User: The target is a YecA family protein from Gammaproteobacteria.

Target sequence: MSNKISRFDLYANIGLAQGALTSPSALQGWLTGYVCSGARLSKKQWLEASAEYLGLPETWNDKSKLPVLGFYQDELRNIEGEDMDYQLLLPSDESDFTVRMQAFAEWAKGFLDGFGASGRIDESDLTEDVMEVLKHYDAFSYGIEDDDLDEDSERLFTELVEHARVTAMFMFYHFNQQQEPKLH

Starting minibinder: SRLREEVKDMLQSFIRSFLKELNEDFPEEIAGMSLEEQIDFLLENVKDDEDAAREIIEYLERYKETGDYPFLYRVLAAFLKYIIKVRREESE

Predicted structure:
Amino acid sequence: MSNKISRFDLYANIGLAQGALTSPSALQGWLTGYVCSGARLSKKQWLEASAEYLGLPETWNDKSKLPVLGFYQDELRNIEGEDMDYQLLLPSDESDFTVRMQAFAEWAKGFLDGFGASGRIDESDLTEDVMEVLKHYDAFSYGIEDDDLDEDSERLFTELVEHARVTAMFMFYHFNQQQEPKLH
Amino acid sequence: SRLREEVKDMLQSFIRSFLKELNEDFPEEIAGMSLEEQIDFLLENVKDDEDAAREIIEYLERYKETGDYPFLYRVLAAFLKYIIKVRREESE
Repeated sequence: MSNKISRFDLYANIGLAQGALTSPSALQGWLTGYVCSGARLSKKQWLEASAEYLGLPETWNDKSKLPVLGFYQDELRNIEGEDMDYQLLLPSDESDFTVRMQAFAEWAKGFLDGFGASGRIDESDLTEDVMEVLKHYDAFSYGIEDDDLDEDSERLFTELVEHARVTAMFMFYHFNQQQEPKLH
Repeated sequence: SRLREEVKDMLQSFIRSFLKELNEDFPEEIAGMSLEEQIDFLLENVKDDEDAAREIIEYLERYKETGDYPFLYRVLAAFLKYIIKVRREESE
């Protein structure tokens, strides 16, 4: 069947069914920032944190738990992999430009919230390059009001999304410079 | 436009940071180079790894054909992949 639902729509629907107040773009940003700081969550901690960040009035129901746990596993695998498979989770290119810009801003806000939430990062860990990335994400989180949706605006958006993607992978590498796992 | 120039400046700053990661002795001459010259230095740092060099050249050719800056970020992602590989091998 050619009727496959996108990852964005899948997780948007799961969140909406339980009263989510924000998008899967925000959730992905939060998780990305959290793991970039070097921190990890147990299954129970992730289910609690994700429900809280999405603003759910209750915990995840049983049918949502497996996909939500899979979200954590998939995102961590993508950003830690050597193939640079991490992609921002945004509405499709067929969605309105303003909707896509808002989701991108929500991703950036999420990243900043998650990066700070772990409590692992202190001021001495912030090199000039790291601070520059965080300043860019702060700017993205406010959104850019654009009265004109011309081709330059779409091209710039694509460039900023790629910037965020590559710098997020850099942030992950920077704070997760563990050598090959040493299994003893 | 002015915004495109700001994006280009951000790219050049990021390339400088990547080159510093691999070569602590390459600080100042690189800052005066054009974006394309900086990418040529990036290629010199990976040329002994045929797979990495091929991947970077492929995305660079896409950039030259289209002018689309996302291909330059893919060049940087390929270079980051190479840096990670080198650092892991040095730890052994």

All structures and binding outcomes here are computed predictions, with no experimental support.

How does the binder mutation set Tyr73Gln+Arg74Met+Arg87Ile affect the thermodynamic favourability of binding?

Advisor: Predicted favourability falls sharply. In the starting binder's helix 5, Tyr73 hydrogen-bonds to target His163, Arg74 pairs with target Glu162, and Arg87 rests against target Tyr173. The candidate has no reliable pose, so its contacts are unknown. The starting design remains the incumbent.

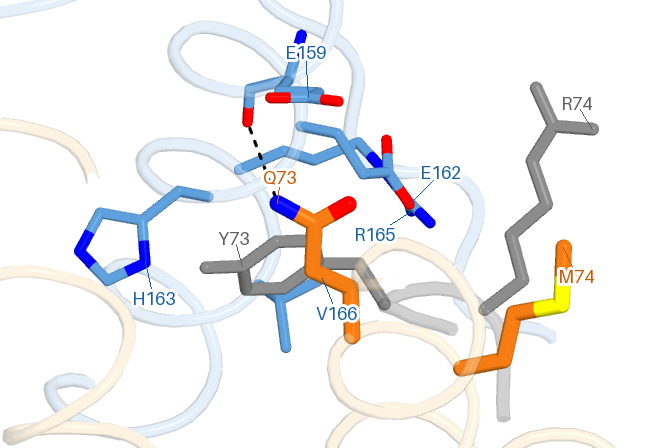
Tyr73Gln+Arg74Met near target Glu162, His163 and Val166, with old side chains gray, new ones orange and target residues blue. These views use one predicted model apiece and draw its polar contacts as dashes; the text counts only contacts that most of the models share.

User: Characterise the effect of Ser17Ile+Arg87Lys on binding.

Advisor: Favourable: predicted binding improves, making this the incumbent. In helix 1, Ser17's hydrogen bond to target Asp129 gives way to Ile17 packing against target Asp129 and Phe170, plausibly covering nonpolar surface. Lys87 only grazes target Tyr173, and binder Arg74 loses its salt bridge. Neither mutation is tested alone.

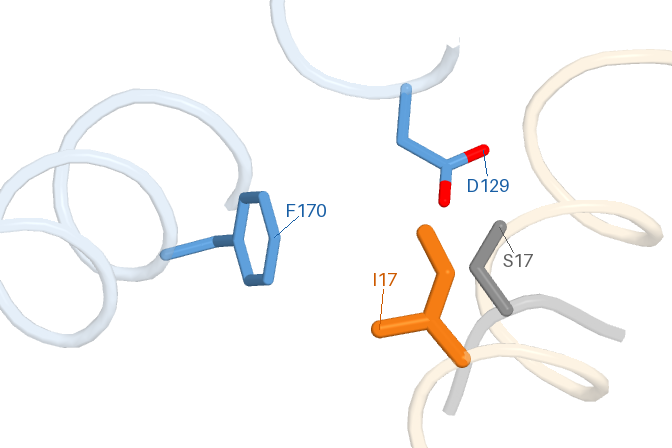
Ser17Ile beside target Asp129 and Phe170.

User: Would you expect Leu3Met+Leu80Ile+Glu90Pro to destabilise the complex?

Advisor: Yes, severe destabilisation is predicted, so the incumbent stays. Its Leu3, in helix 1, contacts target Leu160, while Leu80, in helix 5, meets target Met84, Met169 and Tyr173. The candidate cannot be placed with confidence. Binder Glu90 has no lasting contact, but proline could disturb the end of helix 5.

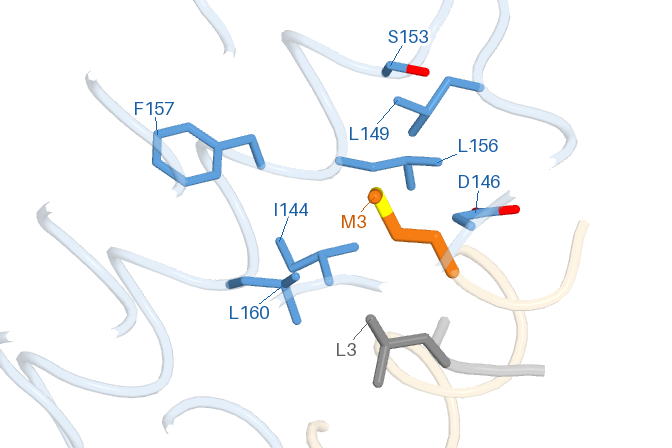
Leu3Met near target Ile144, Leu156 and Leu160.

User: True or false: Met10Lys+Lys81Ile would boost affinity.

Advisor: False; predicted affinity drops steeply, and the incumbent holds. Met10, in helix 1, lies against target Glu132, His136 and His163, and Lys81, in helix 5, against target Met84. Burying a charge at position 10 may be costly, though the candidate gives no dependable pose to confirm it.

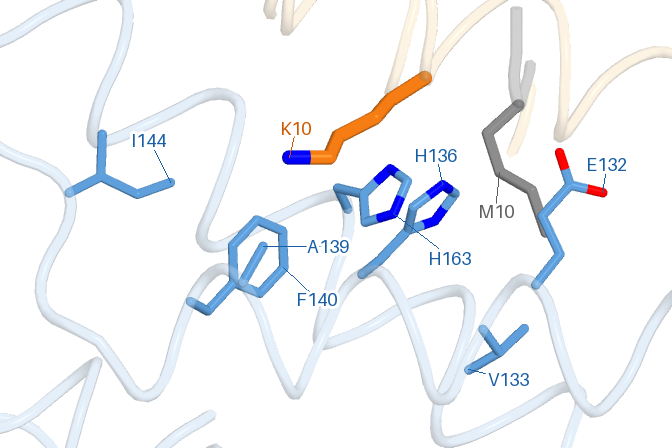
Met10Lys near target Glu132, His136, Phe140 and His163.

User: Will the target be bound less tightly after Glu21Asp+Glu90Tyr?

Advisor: Yes, less tightly in the prediction, so neither is kept. Glu21, in helix 1, touches and hydrogen-bonds to target Tyr173. Aspartate, a carbon shorter, makes no stable contact, suggesting that reach matters. Binder position 90 stays unengaged.

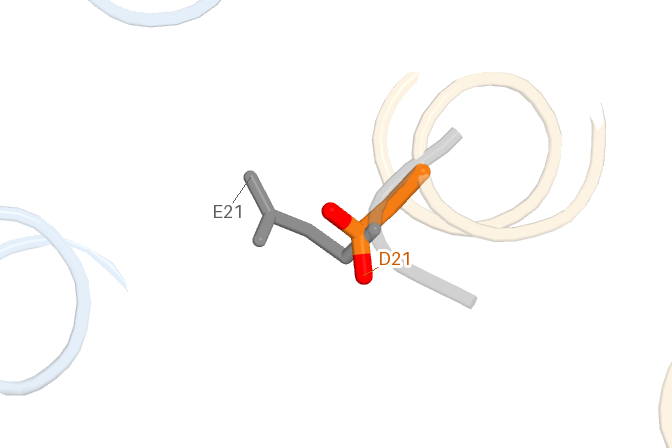
Glu21Asp, with the old binder overlaid on the new pose and no target residue near enough to draw.

User: What happens to the favourability of binding with Leu3Phe+Leu76Val+Arg88Glu?

Advisor: It is predicted to fall a long way, leaving the incumbent in place. Phe3 reaches target Leu156 as well as Leu160, and Val76, in helix 5, meets target Val166 more fully than leucine does. Further along that helix, however, Arg88's salt bridge to target Glu82 becomes a meeting of negative charges, a likely penalty. Binder Glu21 also loses its hydrogen bond.

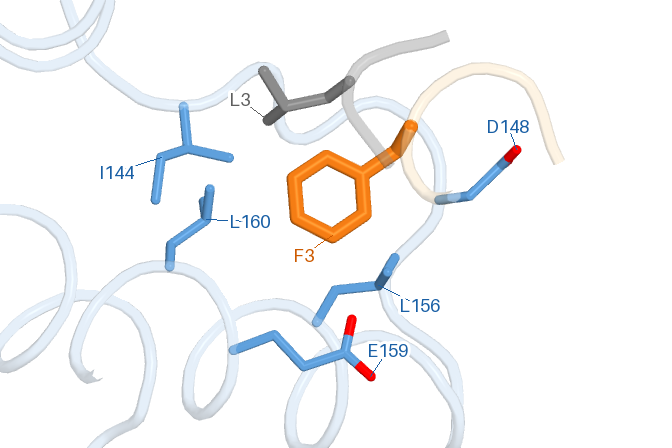
Leu3Phe near target Leu156 and Leu160.

User: How would you characterise the effect of Phe14Leu+Asp68His+Tyr69Phe?

Advisor: Strongly favourable: modelled binding improves greatly, and this candidate becomes the incumbent. In helix 1, Phe14 contacts target Thr167 and Phe170, whereas Leu14 contacts target Val166 and Thr167. Loop residue 68 trades a salt bridge with target Arg155 for packing, and residue 69, in helix 5, stays against target Glu159. Leucine may fit the nonpolar patch better, but the credit cannot be divided.

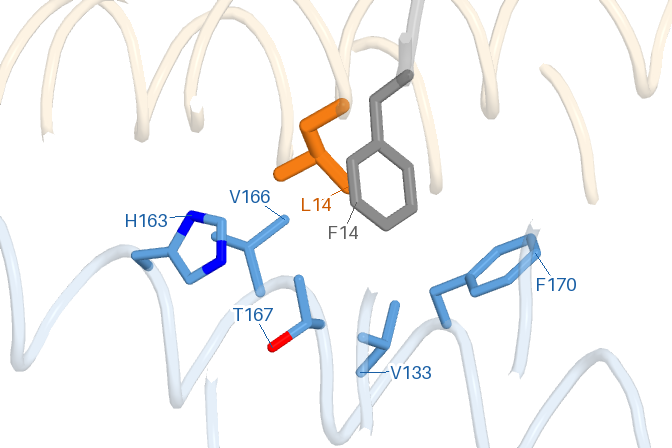
Phe14Leu beside target Val166, Thr167 and Phe170.

User: Is Leu3Val+Gly67Glu likely to destabilise the complex?

Advisor: Yes, the computed complex is much less stable, and both are dropped. Val3 keeps leucine's contact with target Leu156 and adds target Ile144, while loop position 67 has no regular partner either way. The contacts do not explain the loss.

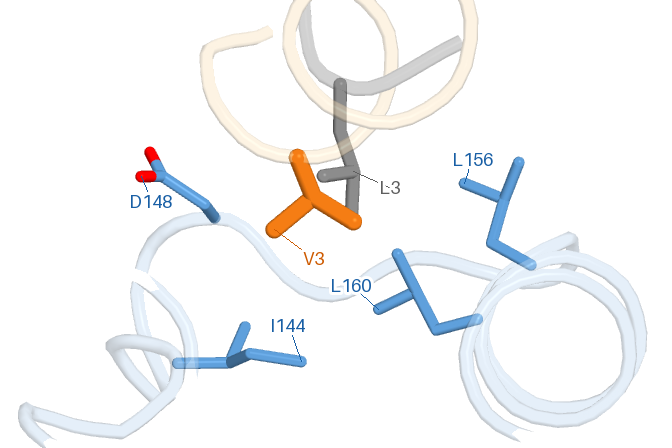
Leu3Val near target Ile144 and Leu156.

User: True or false: Ile17Ser+Arg88Gln would raise affinity.

Advisor: False; predicted affinity goes down, and the incumbent stands. Ser17 regains its hydrogen bond to target Asp129 but gives up target Phe170. Neutral Gln88 cannot keep the salt bridge to target Glu82, and binder Lys20 loses its own to target Asp129. Lost packing and lost charge pairing may both contribute.

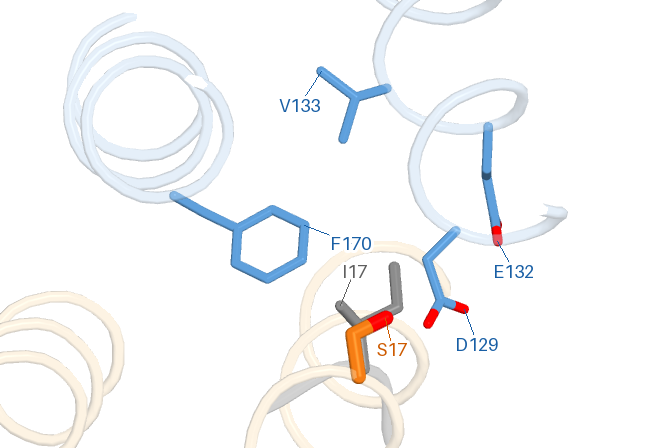
Ile17Ser beside target Asp129 and Phe170.

User: Is the target held less tightly after Ile17Gln+Lys20Ile?

Advisor: Yes, far less tightly as modelled, so the incumbent is unchanged. Polar Gln17 only skims target Asp129 and Phe170, where isoleucine packs. Ile20, a turn along helix 1, lacks the charge that pairs lysine with target Asp129. The binder also shifts position, perhaps because these anchors loosen together.

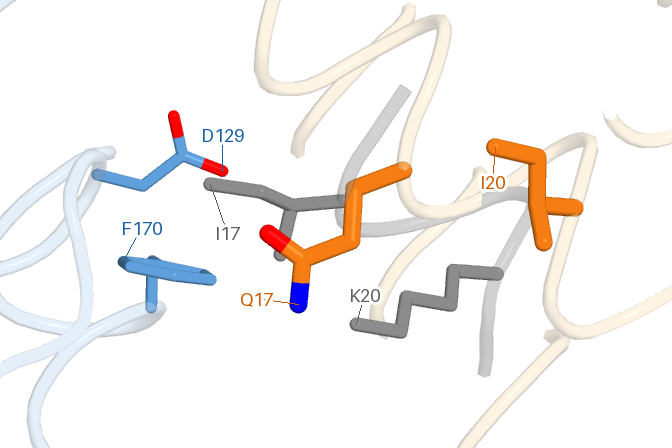
Ile17Gln+Lys20Ile near target Asp129 and Phe170, with the old binder overlaid on the new pose.

User: How does Phe18Leu+Pro70Ile affect the thermodynamics of binding?

Advisor: Predicted favourability goes up, and both join the incumbent. In helix 1, Leu18 keeps phenylalanine's contact with target Phe170 but loses target Val166. In helix 5, Ile70 retains target Thr158 and Glu159, adds target Glu162, and makes a backbone hydrogen bond to Glu159, as binder Phe69 now does too. Proline lacks an amide hydrogen, so replacing it plausibly gives that carboxylate a donor, though this mutation is not isolated.

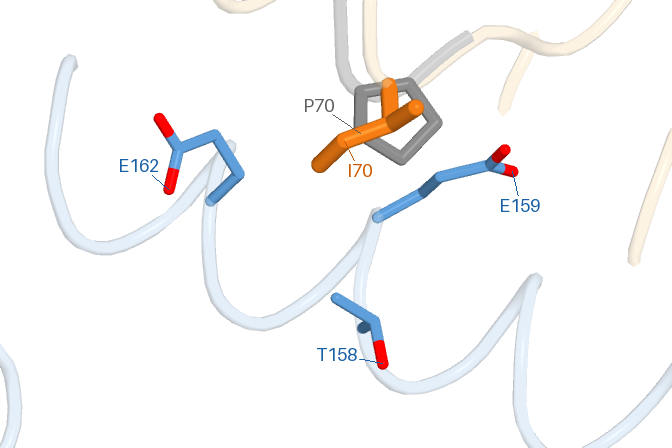
Pro70Ile beside target Thr158, Glu159 and Glu162.

User: Characterise what Glu21Asp+Ile83Lys does to binding.

Advisor: Unfavourable: predicted binding suffers, and the incumbent stays. Glu21 lies against target Phe170 and Tyr173 and hydrogen-bonds to the latter, which Asp21 scarcely reaches. In helix 5, Lys83 replaces an unengaged isoleucine and merely brushes the same tyrosine. Again, aspartate seems too short.

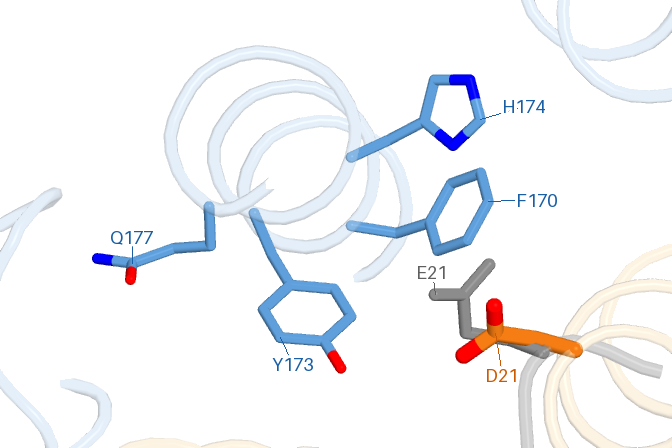
Glu21Asp near target Phe170 and Tyr173.

User: Would Ser1Ala+Leu80Pro destabilise the complex?

Advisor: Yes, a large loss of stability is expected, so neither carries forward. Leu80 nestles against target Met84, Met169 and Phe170, while proline hardly meets even Met84, and the pose moves. Proline probably both removes packing and distorts helix 5. At the binder's N-terminus, alanine loses serine's faint contacts with target Asp150 and Leu156.

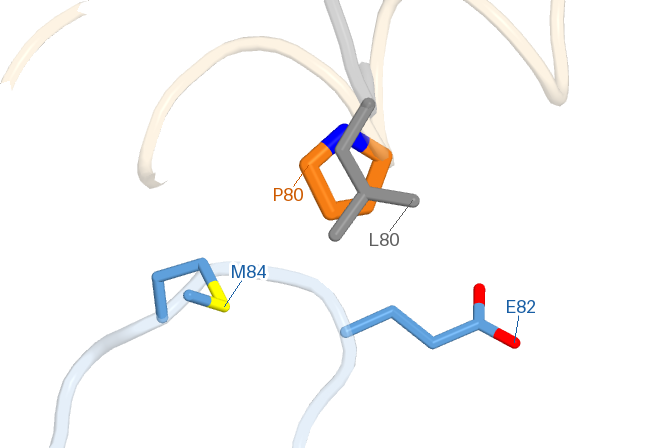
Leu80Pro near target Glu82 and Met84, with the old binder overlaid on the new pose.

User: True or false: Ser13Glu+Lys20His would increase affinity.

Advisor: False; predicted affinity stays about level, and the incumbent is retained. In helix 1, Ser13 hydrogen-bonds to target Glu132. Glu13 puts a like charge beside that residue but bonds to target His136, possibly compensating. His20 replaces the salt bridge to target Asp129 with a hydrogen bond.

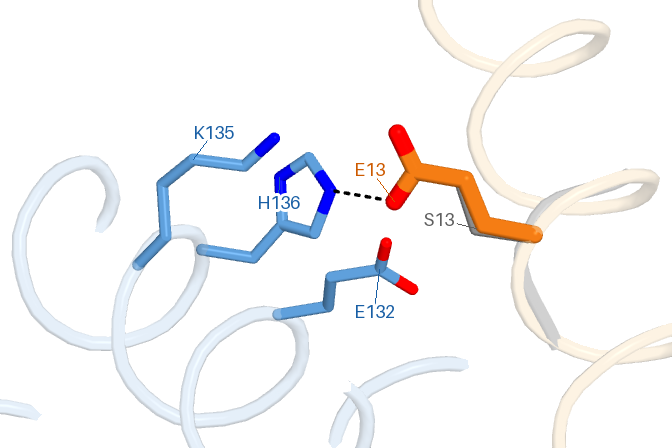
Ser13Glu near target Glu132, Lys135 and His136.

User: Will binding be looser after Leu80Arg+Lys87Pro?

Advisor: Yes, it is predicted to be far looser, and both are discarded. Arg80 hydrogen-bonds to the backbone of target Met169 and touches target Tyr173, but loses leucine's contacts with target Met84 and Phe170. Pro87 gives up lysine's packing against that tyrosine, and binder Glu21 loses its hydrogen bond. A charge in a greasy patch and a proline in helix 5 could each hurt.

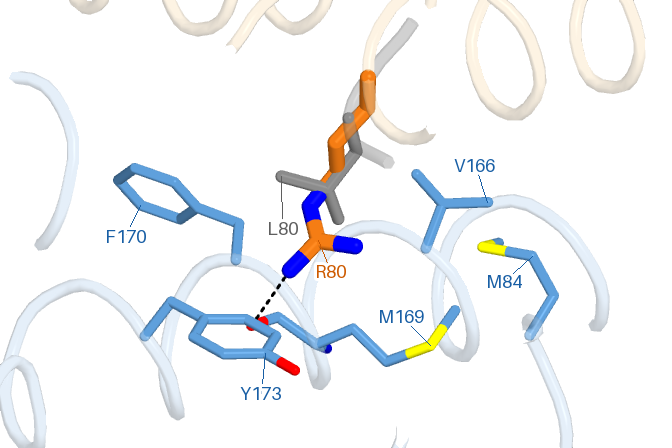
Leu80Arg near target Met84, Met169, Phe170 and Tyr173.

User: How is the favourability of binding affected by Ser1His+Met10Phe?

Advisor: It is essentially unaffected in the prediction, so the incumbent remains. Phe10 meets the same target residues as methionine, His136, Phe140, Leu160 and His163, suggesting that either large nonpolar side chain fits. His1 engages target Asp148, Asp150 and Leu156 more than serine does, hydrogen-bonding to Asp150, without evident net benefit.

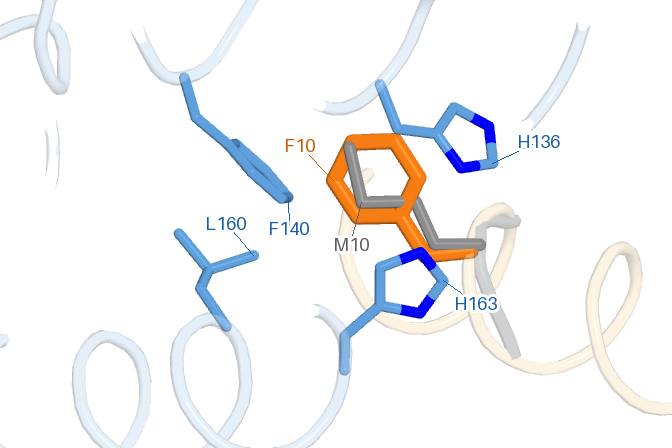
Met10Phe among target His136, Phe140, Leu160 and His163.

User: Which design is best overall?

Advisor: The incumbent carrying Phe14Leu+Ser17Ile+Phe18Leu+Asp68His+Tyr69Phe+Pro70Ile+Arg87Lys. It has a confidently modelled interface and is predicted to bind far better than the start.

Final sequence: SRLREEVKDMLQSLIRILLKELNEDFPEEIAGMSLEEQIDFLLENVKDDEDAAREIIEYLERYKETGHFIFLYRVLAAFLKYIIKVKREESE

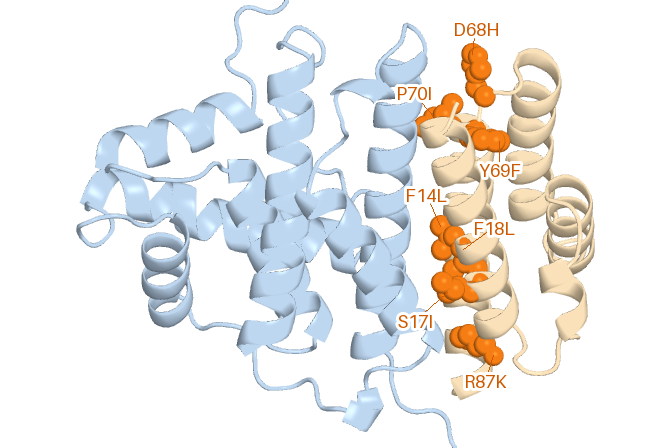
The final complex, target pale blue and binder pale orange, with side chains that differ from the start as orange spheres.

User: What does this target want from a binder?

Advisor: The predictions favour a nonpolar core on binder helices 1 and 5, although grouped mutations make each preference an inference. That means methionine or phenylalanine at 10 against target His136 and Phe140, and aliphatic residues at 14, 17 and 18 over target Val166, Thr167 and Phe170. In helix 5, it means Ile70 offering its backbone to target Glu159, Tyr73 bonding to target His163, and Leu80 against target Met84 and Met169.

Around that core, they favour positive charges facing the target's acids, notably Lys20 by target Asp129 and Arg88 by target Glu82, plus a glutamate at 21 long enough to reach target Tyr173. Candidates fare worse in the predictions when they replace binder Leu3, put charge at 10 or 80, make 17 polar, shorten 21, remove the positive charge at 88, or introduce proline late in helix 5.